# Reshaping a nanobody against a Spiroplasma DnaD-like protein

The site on this target, a DnaD N-terminal domain-containing protein from Spiroplasma, mixes hydrophobic side chains with charged and polar ones across helices, strands and loops. A binder has to cover the greasy parts while compensating any polar group it takes out of water.

Target sequence: MLNSLFNKGSINKWRFLLNHYKLINLSEEQLVLIMLIMNCSSSDKRFITPLEIATHSNFTEEKAKTMLDQLKQQGFINIKMKKSGLEMDLSPIFDKIIIIIENNQMNVERKFLYQQINNILAKPLTDDNKKTLNKYLDREISDFQLTLIINNHQNNKITFHELVKYIDAYINNKPKSLTKYNWLTD

Starting nanobody: QVQLQESGGGLVQPGGSLRLSCAASGRLPSRFEMSWFRQAPGKEREFVATALRSGDWIFYADSVQGRFTVSRDNAKNTVYLQMNSLKPEDTAVYYCAIANALRFGSGYDYWGQGTQVTVSS

Computed backbone of the complex, before any changes:
């Protein structure tokens, strides 16, 4: 979703970066340097030399060079080779931020699901229990399918082992051709 | 007028080596970058290598990484391409090109005539 909007130009990359750069621990100097690169490139992609950066800023050529080397070493920028020449790829910055934002959204949704599970358990979920549930949710069942299992046991207090048994039984009996699992192919 | 003279091309067996040079002269920009390109028969021209005027930033196409070495002599306005472990797919006309350093990524303003490199058994 977010990555698609970004690729269509629906999100202002300048504002996005300004609002989220702290998530990946960029310094204010690094932020300014990255914005200068974006400003000097009409496509966000052409290679911008330390000299060009210094011409458009208060950074010296040496400082700009040092900061670019650091960003490259930290994996925030890549230099790509195209048939037409060198390209500076800033995608790692945006990809790292997008991954963090999307993971945070997923964590909020799972907290709600854990709360529903705790309502039917004799003892609350432990951290180890949550790790086990996450393995199922990552590959085998959906949040909706787990909600159906939970709803079948609303009036009983069960153990976590009993819950896992019910999940395994669901997985072994679910329709093979029309499961939520097929939607993972988008 | 800017003039670029490539030299050092020729015929070589697979696994062999060649050293290309390109000397720039004439009314050069005050600050400029020199790069190597190549064009094989029936293909589009492609970037090969560059060494920036500062000497610290050196870039290679993936196809030549580890086999080619680019270097630059700023005093002579000359760029070199040492080509080792040559393969038949390296067969091409090799060009040097000049871009203004203040807008290097915007394109190359001047091109040499090229030197032929042929790798065949």

All structures and binding effects described here are computed predictions, not measurements. Residues are numbered sequentially along each chain, not by an antibody scheme. Each mutant is built on, and compared with, the working design, meaning the best so far. Substitutions are always in the binder, and target residues are marked as such.

## S54V and S106V

This pair is predicted to enhance binding. In CDR2, S54 has no stable contact, whereas valine packs against target P50, E61 and K65, plausibly using the proline ring and the hydrocarbon stems of the charged residues. In CDR3, position 106 stays peripheral, grazing target R46 and now E52. Elsewhere, binder R31 gains a hydrogen bond to target T55. The contacts point toward V54, but neither substitution is tested alone. Both enter the working design.

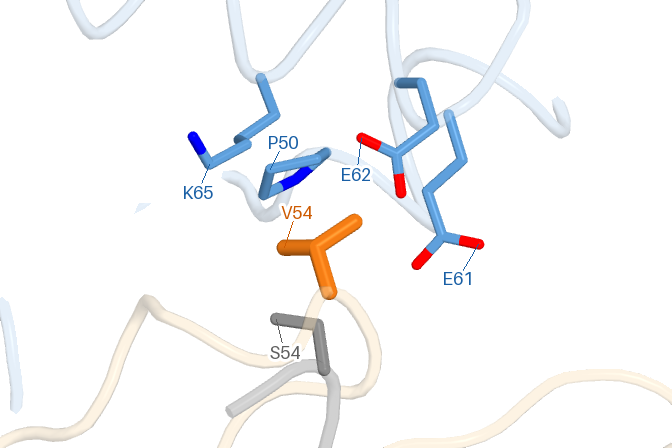
S54V beside target P50, E61, E62 and K65, with the old side chain gray, the new one orange and target residues blue. Dashes in these pictures mark polar contacts in a single prediction; the text follows the consensus of the predictions, so the two can differ.

## R53Y, F59L and L102V

Following these substitutions, predicted binding is greatly reduced, and no reliable pose emerges. In the working design, R53 forms a salt bridge with target E61, F59 lies against target I79, M81 and L86, and the L102 backbone hydrogen-bonds to target H56. With CDR2 and CDR3 altered together, the cause cannot be assigned.

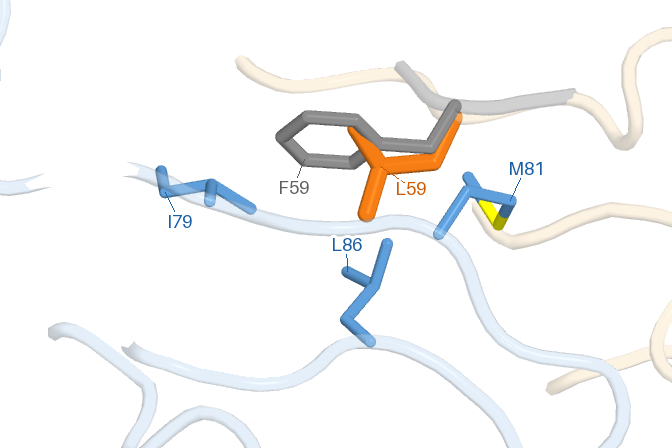
F59L laid onto the earlier pose, with target I79, M81 and L86.

## V54S and G107E

Should this pair be adopted, the target is expected to be held more weakly. Back as serine, position 54 loses target P50 and only brushes E61 and K65. In CDR3, glutamate offers more contact than G107, resting on target K45 and hydrogen-bonding to the target R46 backbone, but the bond from binder L102 to target H56 disappears. Lost valine packing is a plausible cause, though E107 may contribute.

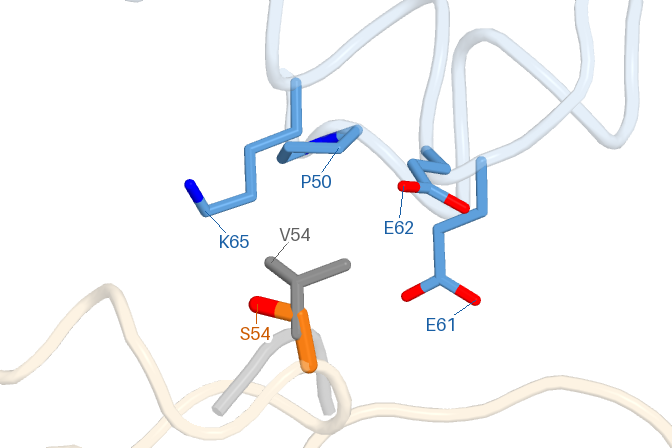
V54S with target P50, E61, E62 and K65.

## G105N

For the G105N mutant, computed affinity falls sharply. The backbone of this CDR3 glycine hydrogen-bonds to target E52, and with asparagine the binder cannot be placed with confidence. Glycine fits tight spaces and adopts backbone angles that other residues resist, and the loop may need either property.

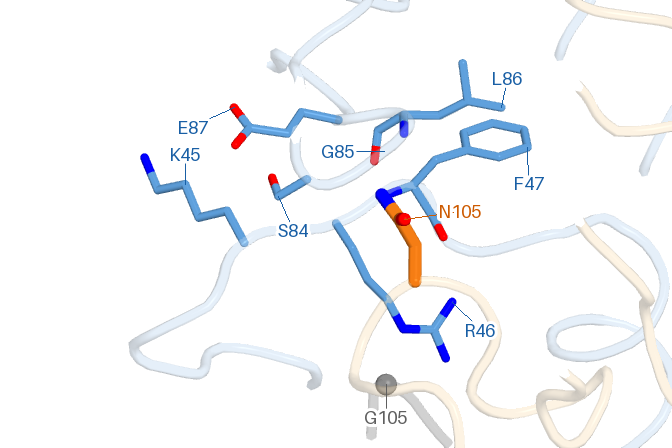
G105N overlaid on the earlier pose, near target K45, R46, F47 and L86.

## L102V, F104L and G105D

The predicted verdict on these CDR3 substitutions is a large loss. Beforehand, F104 contacts target L36, C40, I48, E52 and H56, flanked by backbone hydrogen bonds from binder L102 and G105. The mutant has no dependable pose. Replacing G105 could be enough, as G105N suggests, but the other changes may also cost something.

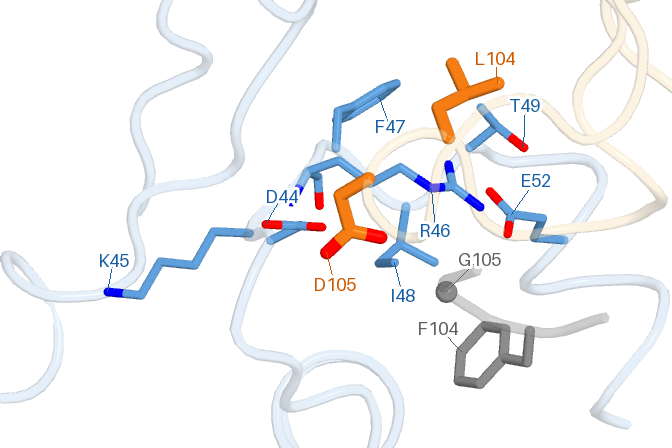
F104L and G105D laid onto the earlier pose, near target R46, F47, I48 and E52.

## D56N and G105P

After D56N and G105P, the nanobody is predicted to bind more loosely. Neutralizing D56 in CDR2 relieves a like-charge approach to target D69 but sacrifices a salt bridge with target K65. Proline packs against target F47 and L86 in place of glycine's backbone bond to target E52. The pose shifts and binder R31 leaves target T55, so the new packing apparently fails to repay what is lost.

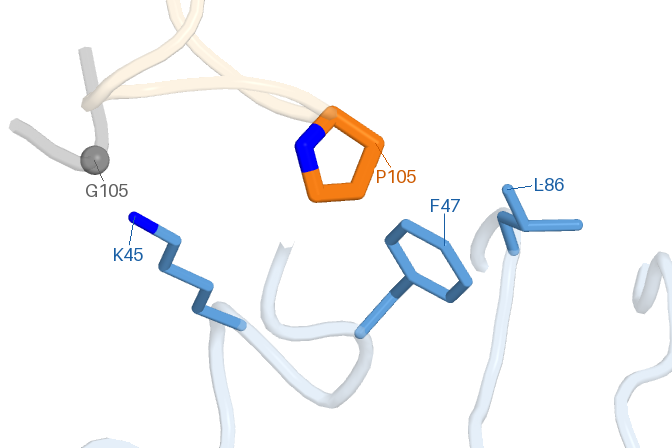
G105P with target K45, F47 and L86, the old binder laid onto the new pose.

## R31Y and F32Y

Two tyrosines in CDR1 are predicted to reduce binding. Y31 keeps arginine's contact with target L51 but loses its packing and hydrogen bond with target T55. Position 32 merely grazes target L51 with either ring. The lost T55 contacts offer the likelier explanation, although the substitutions are not separated.

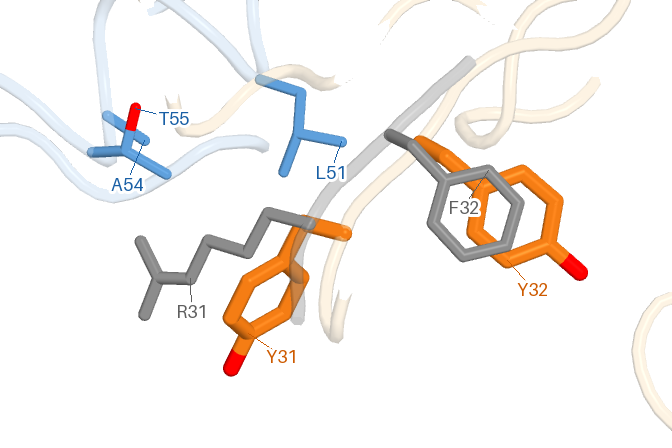
R31Y and F32Y with target L51, A54 and T55.

## A99L

Following A99L, modelled binding is enhanced. Alanine at this CDR3 position makes no lasting contact, while leucine reaches target E52. The longer side chain probably fills unused space, enough to outweigh losing the hydrogen bond from binder W57 to target D69 and some packing on target I79. L99 joins the working design.

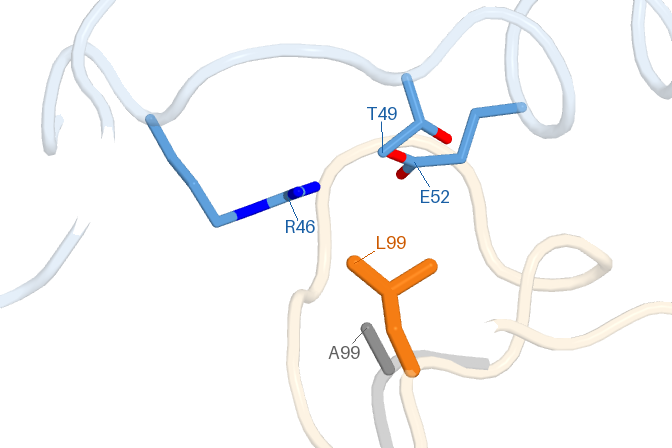
A99L with target R46, T49 and E52.

## E33F, V54K and A101T

With these substitutions, the target is expected to be held far more weakly, and no trustworthy pose is found. Binder E33 in CDR1 and A101 in CDR3 both lie against target L51, while V54 touches target P50, E61, E62 and K65. Every replacement is larger, so crowding is one possible explanation.

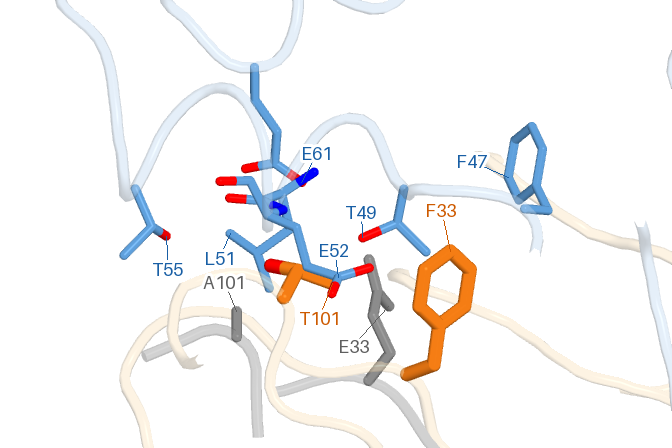
A101T and E33F overlaid on the earlier pose, near target T49, L51, E52 and E61.

## E33D and F59M

For this mutant, predicted affinity falls steeply. D33 keeps target L51, adds a hydrogen bond to target T49 and remains near the like charge of target E61. M59 retains phenylalanine's contact with target L86 and adds target I79. These contacts do not explain the loss, a reminder that touching more of a target need not improve a design.

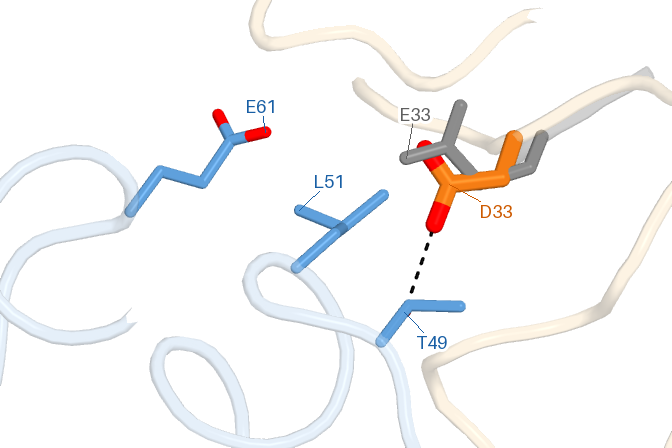
E33D with target T49, L51 and E61.

## F32M

The computed verdict on F32M is neutral. Phenylalanine and methionine both just skim target L51, so this CDR1 side chain appears to contribute little directly. The working design keeps F32.

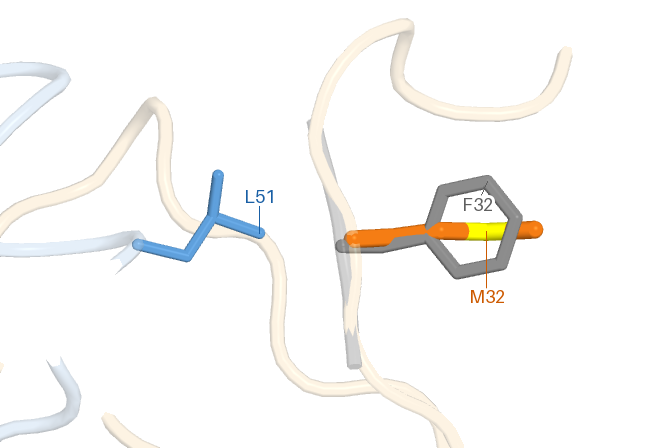
F32M beside target L51.

## E33V, W57Y and L102S

After these changes, the nanobody is predicted to bind much more loosely, with no well-defined pose. In CDR2, W57 spreads across target F47, P50, K65, L68 and D69, a surface that tyrosine's smaller ring may cover poorly. However, E33 packing on target L51 and the L102 backbone bond to target H56 are also at stake.

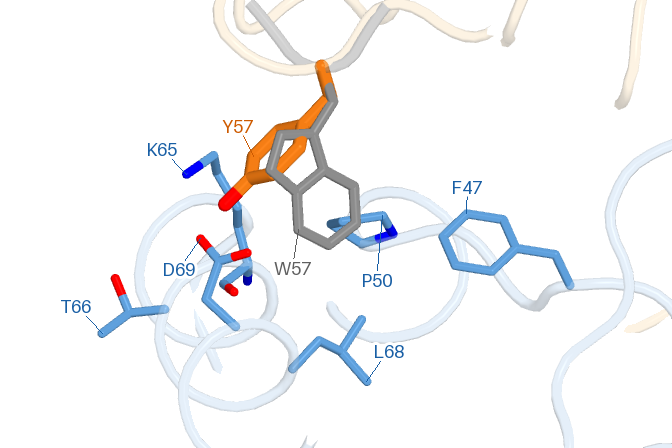
W57Y laid onto the earlier pose, with target F47, P50, K65, L68 and D69.

## V106G

V106G is predicted to leave binding about the same. Valine only brushes target R46, whereas glycine hydrogen-bonds to it through the backbone. Meanwhile, binder L99 trades packing on target E52 for target R46. The changes seem to balance, and V106 stays in the working design.

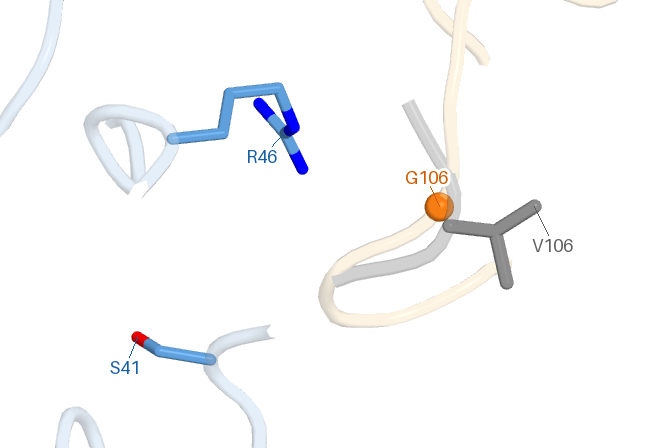
V106G with target S41 and R46.

## G55Y

Following G55Y, computed binding is greatly reduced. This CDR2 glycine scarcely meets target E62. Tyrosine contacts target F47, P50, K65, L68 and M88 and hydrogen-bonds to the target I48 backbone, but in a different pose. Much of that surface previously lay under binder W57, so the new ring probably displaces a better arrangement.

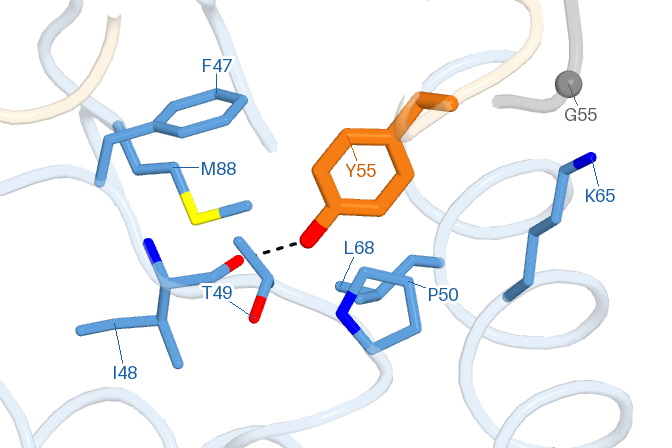
G55Y with target F47, I48, P50, K65, L68 and M88, the old binder laid onto the new pose.

## R53S, F104K and V106G

Should all three be adopted, the target is expected to be held more tightly. S53 replaces arginine's salt bridge to target E61 with a hydrogen bond. K104 keeps only target H56 from phenylalanine's broad contact patch. The backbone, however, engages in new ways: G106 bonds to target R46, and G105 to the main chain of target C40. Binder L99 also adds packing on target R46.

Since V106G alone is neutral, the gain presumably needs at least one of its companions, perhaps to let CDR3 settle differently. All three are carried forward.

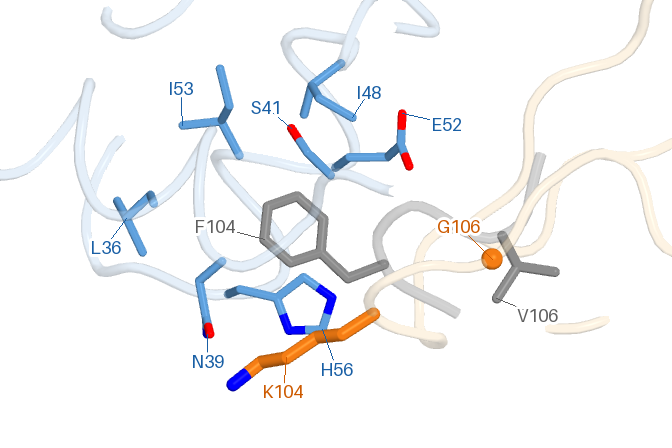
F104K and V106G near target L36, S41, I48, E52 and H56.

## S53G, G106D and Y108Q

For this mutant, modelled affinity falls sharply and the pose becomes uncertain. S53G removes the hydroxyl available to target E61, and G106D may constrain the backbone that bonds to target R46. Y108 in CDR3 only grazes that arginine, though it could support the loop. Any of these might contribute.

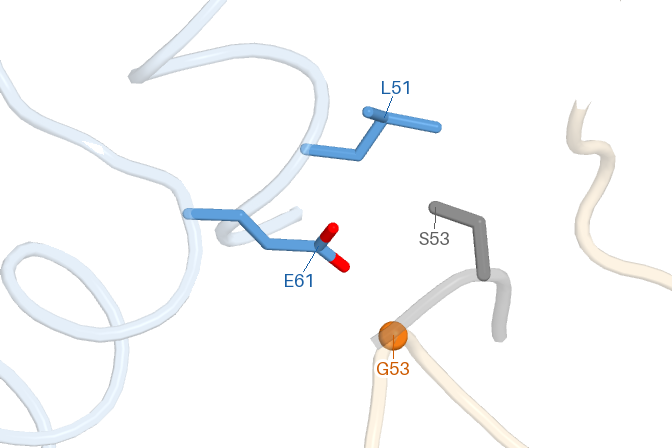
S53G with target L51 and E61.

## R31V, L102V and G105D

The predicted verdict here is a large loss, without a credible pose. Valine lacks the reach of R31, which lies across target L51 and T55, while L102 only skims target T55 and H56. G105D changes the residue bonded to the target C40 backbone. The result fits the earlier losses on replacing this glycine but does not isolate it.

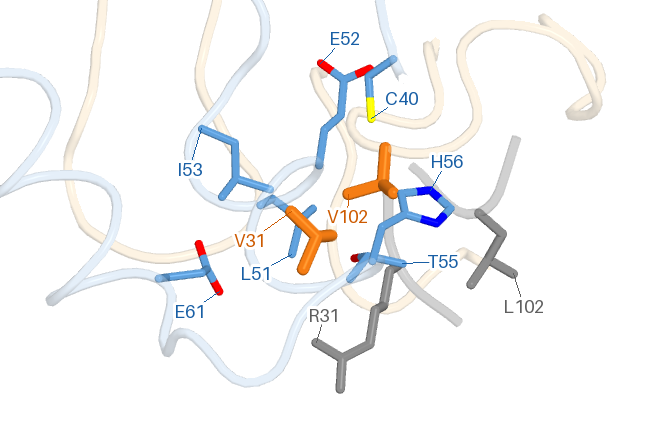
R31V and L102V overlaid on the earlier pose, near target L51, E52, T55 and H56.

## S53R, L102I and Y108D

After these substitutions, the nanobody is expected to bind far more loosely. R53 restores the salt bridge with target E61 and I102 gains packing on target E52, while D108 loses tyrosine's light touch on target R46. Elsewhere, R31 leaves target T55, L99 leaves target R46, and V54 loses its backbone bond to target E61. Local gains seem to come at the expense of the surrounding fit.

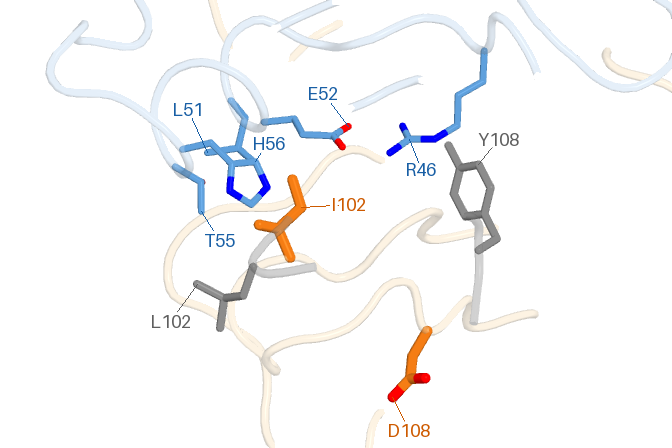
L102I and Y108D with target R46, L51, E52, T55 and H56.

## The final design

The best design overall comes from the R53S, F104K and V106G mutant. Relative to the start, it carries R53S, S54V, A99L, F104K and S106G. It is predicted to bind far better, with a confidently modelled interface.

Final sequence: QVQLQESGGGLVQPGGSLRLSCAASGRLPSRFEMSWFRQAPGKEREFVATALSVGDWIFYADSVQGRFTVSRDNAKNTVYLQMNSLKPEDTAVYYCAILNALRKGGGYDYWGQGTQVTVSS

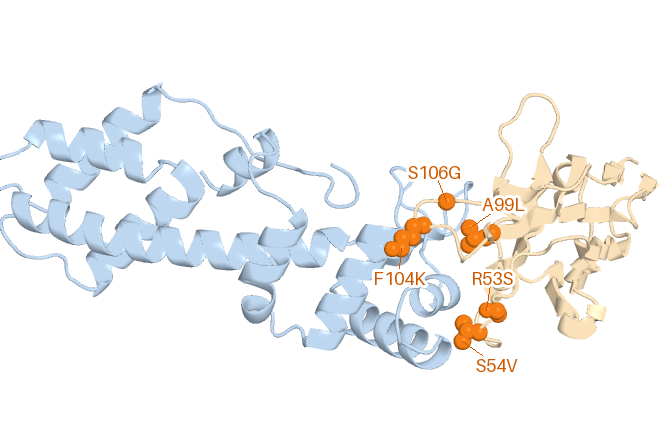
The final complex, with the target pale blue, the binder pale orange and side chains that differ from the start as orange spheres.

## What this target wants from a binder

In CDR2, the predictions favor hydrophobic cover around target P50 and K65, supplied by a compact valine at 54 and a broad tryptophan at 57. Polar partners sit alongside: S53 for target E61 and an acidic D56 for target K65. F59 rests on target L86, and framework residues E46 and F47 meet the loop around target K83. In CDR1, the long R31 and E33 cover target L51.

In CDR3, they favor leucine at 99, the only substitution to give a gain on its own, which ends up against target R46 and E52. A small A101 and glycines at 105 and 106 present backbone groups to target H56, C40 and R46, respectively. Position 104 need not be aromatic in this setting, since lysine serves against target H56.

The clearest things to avoid are replacing G105 and putting a bulky ring at 55. Changes at E33, F59, L102 and Y108 also accompany large predicted losses, though only in combinations. Overall, the predictions favor added contact that preserves the pose and the backbone hydrogen bonds around it.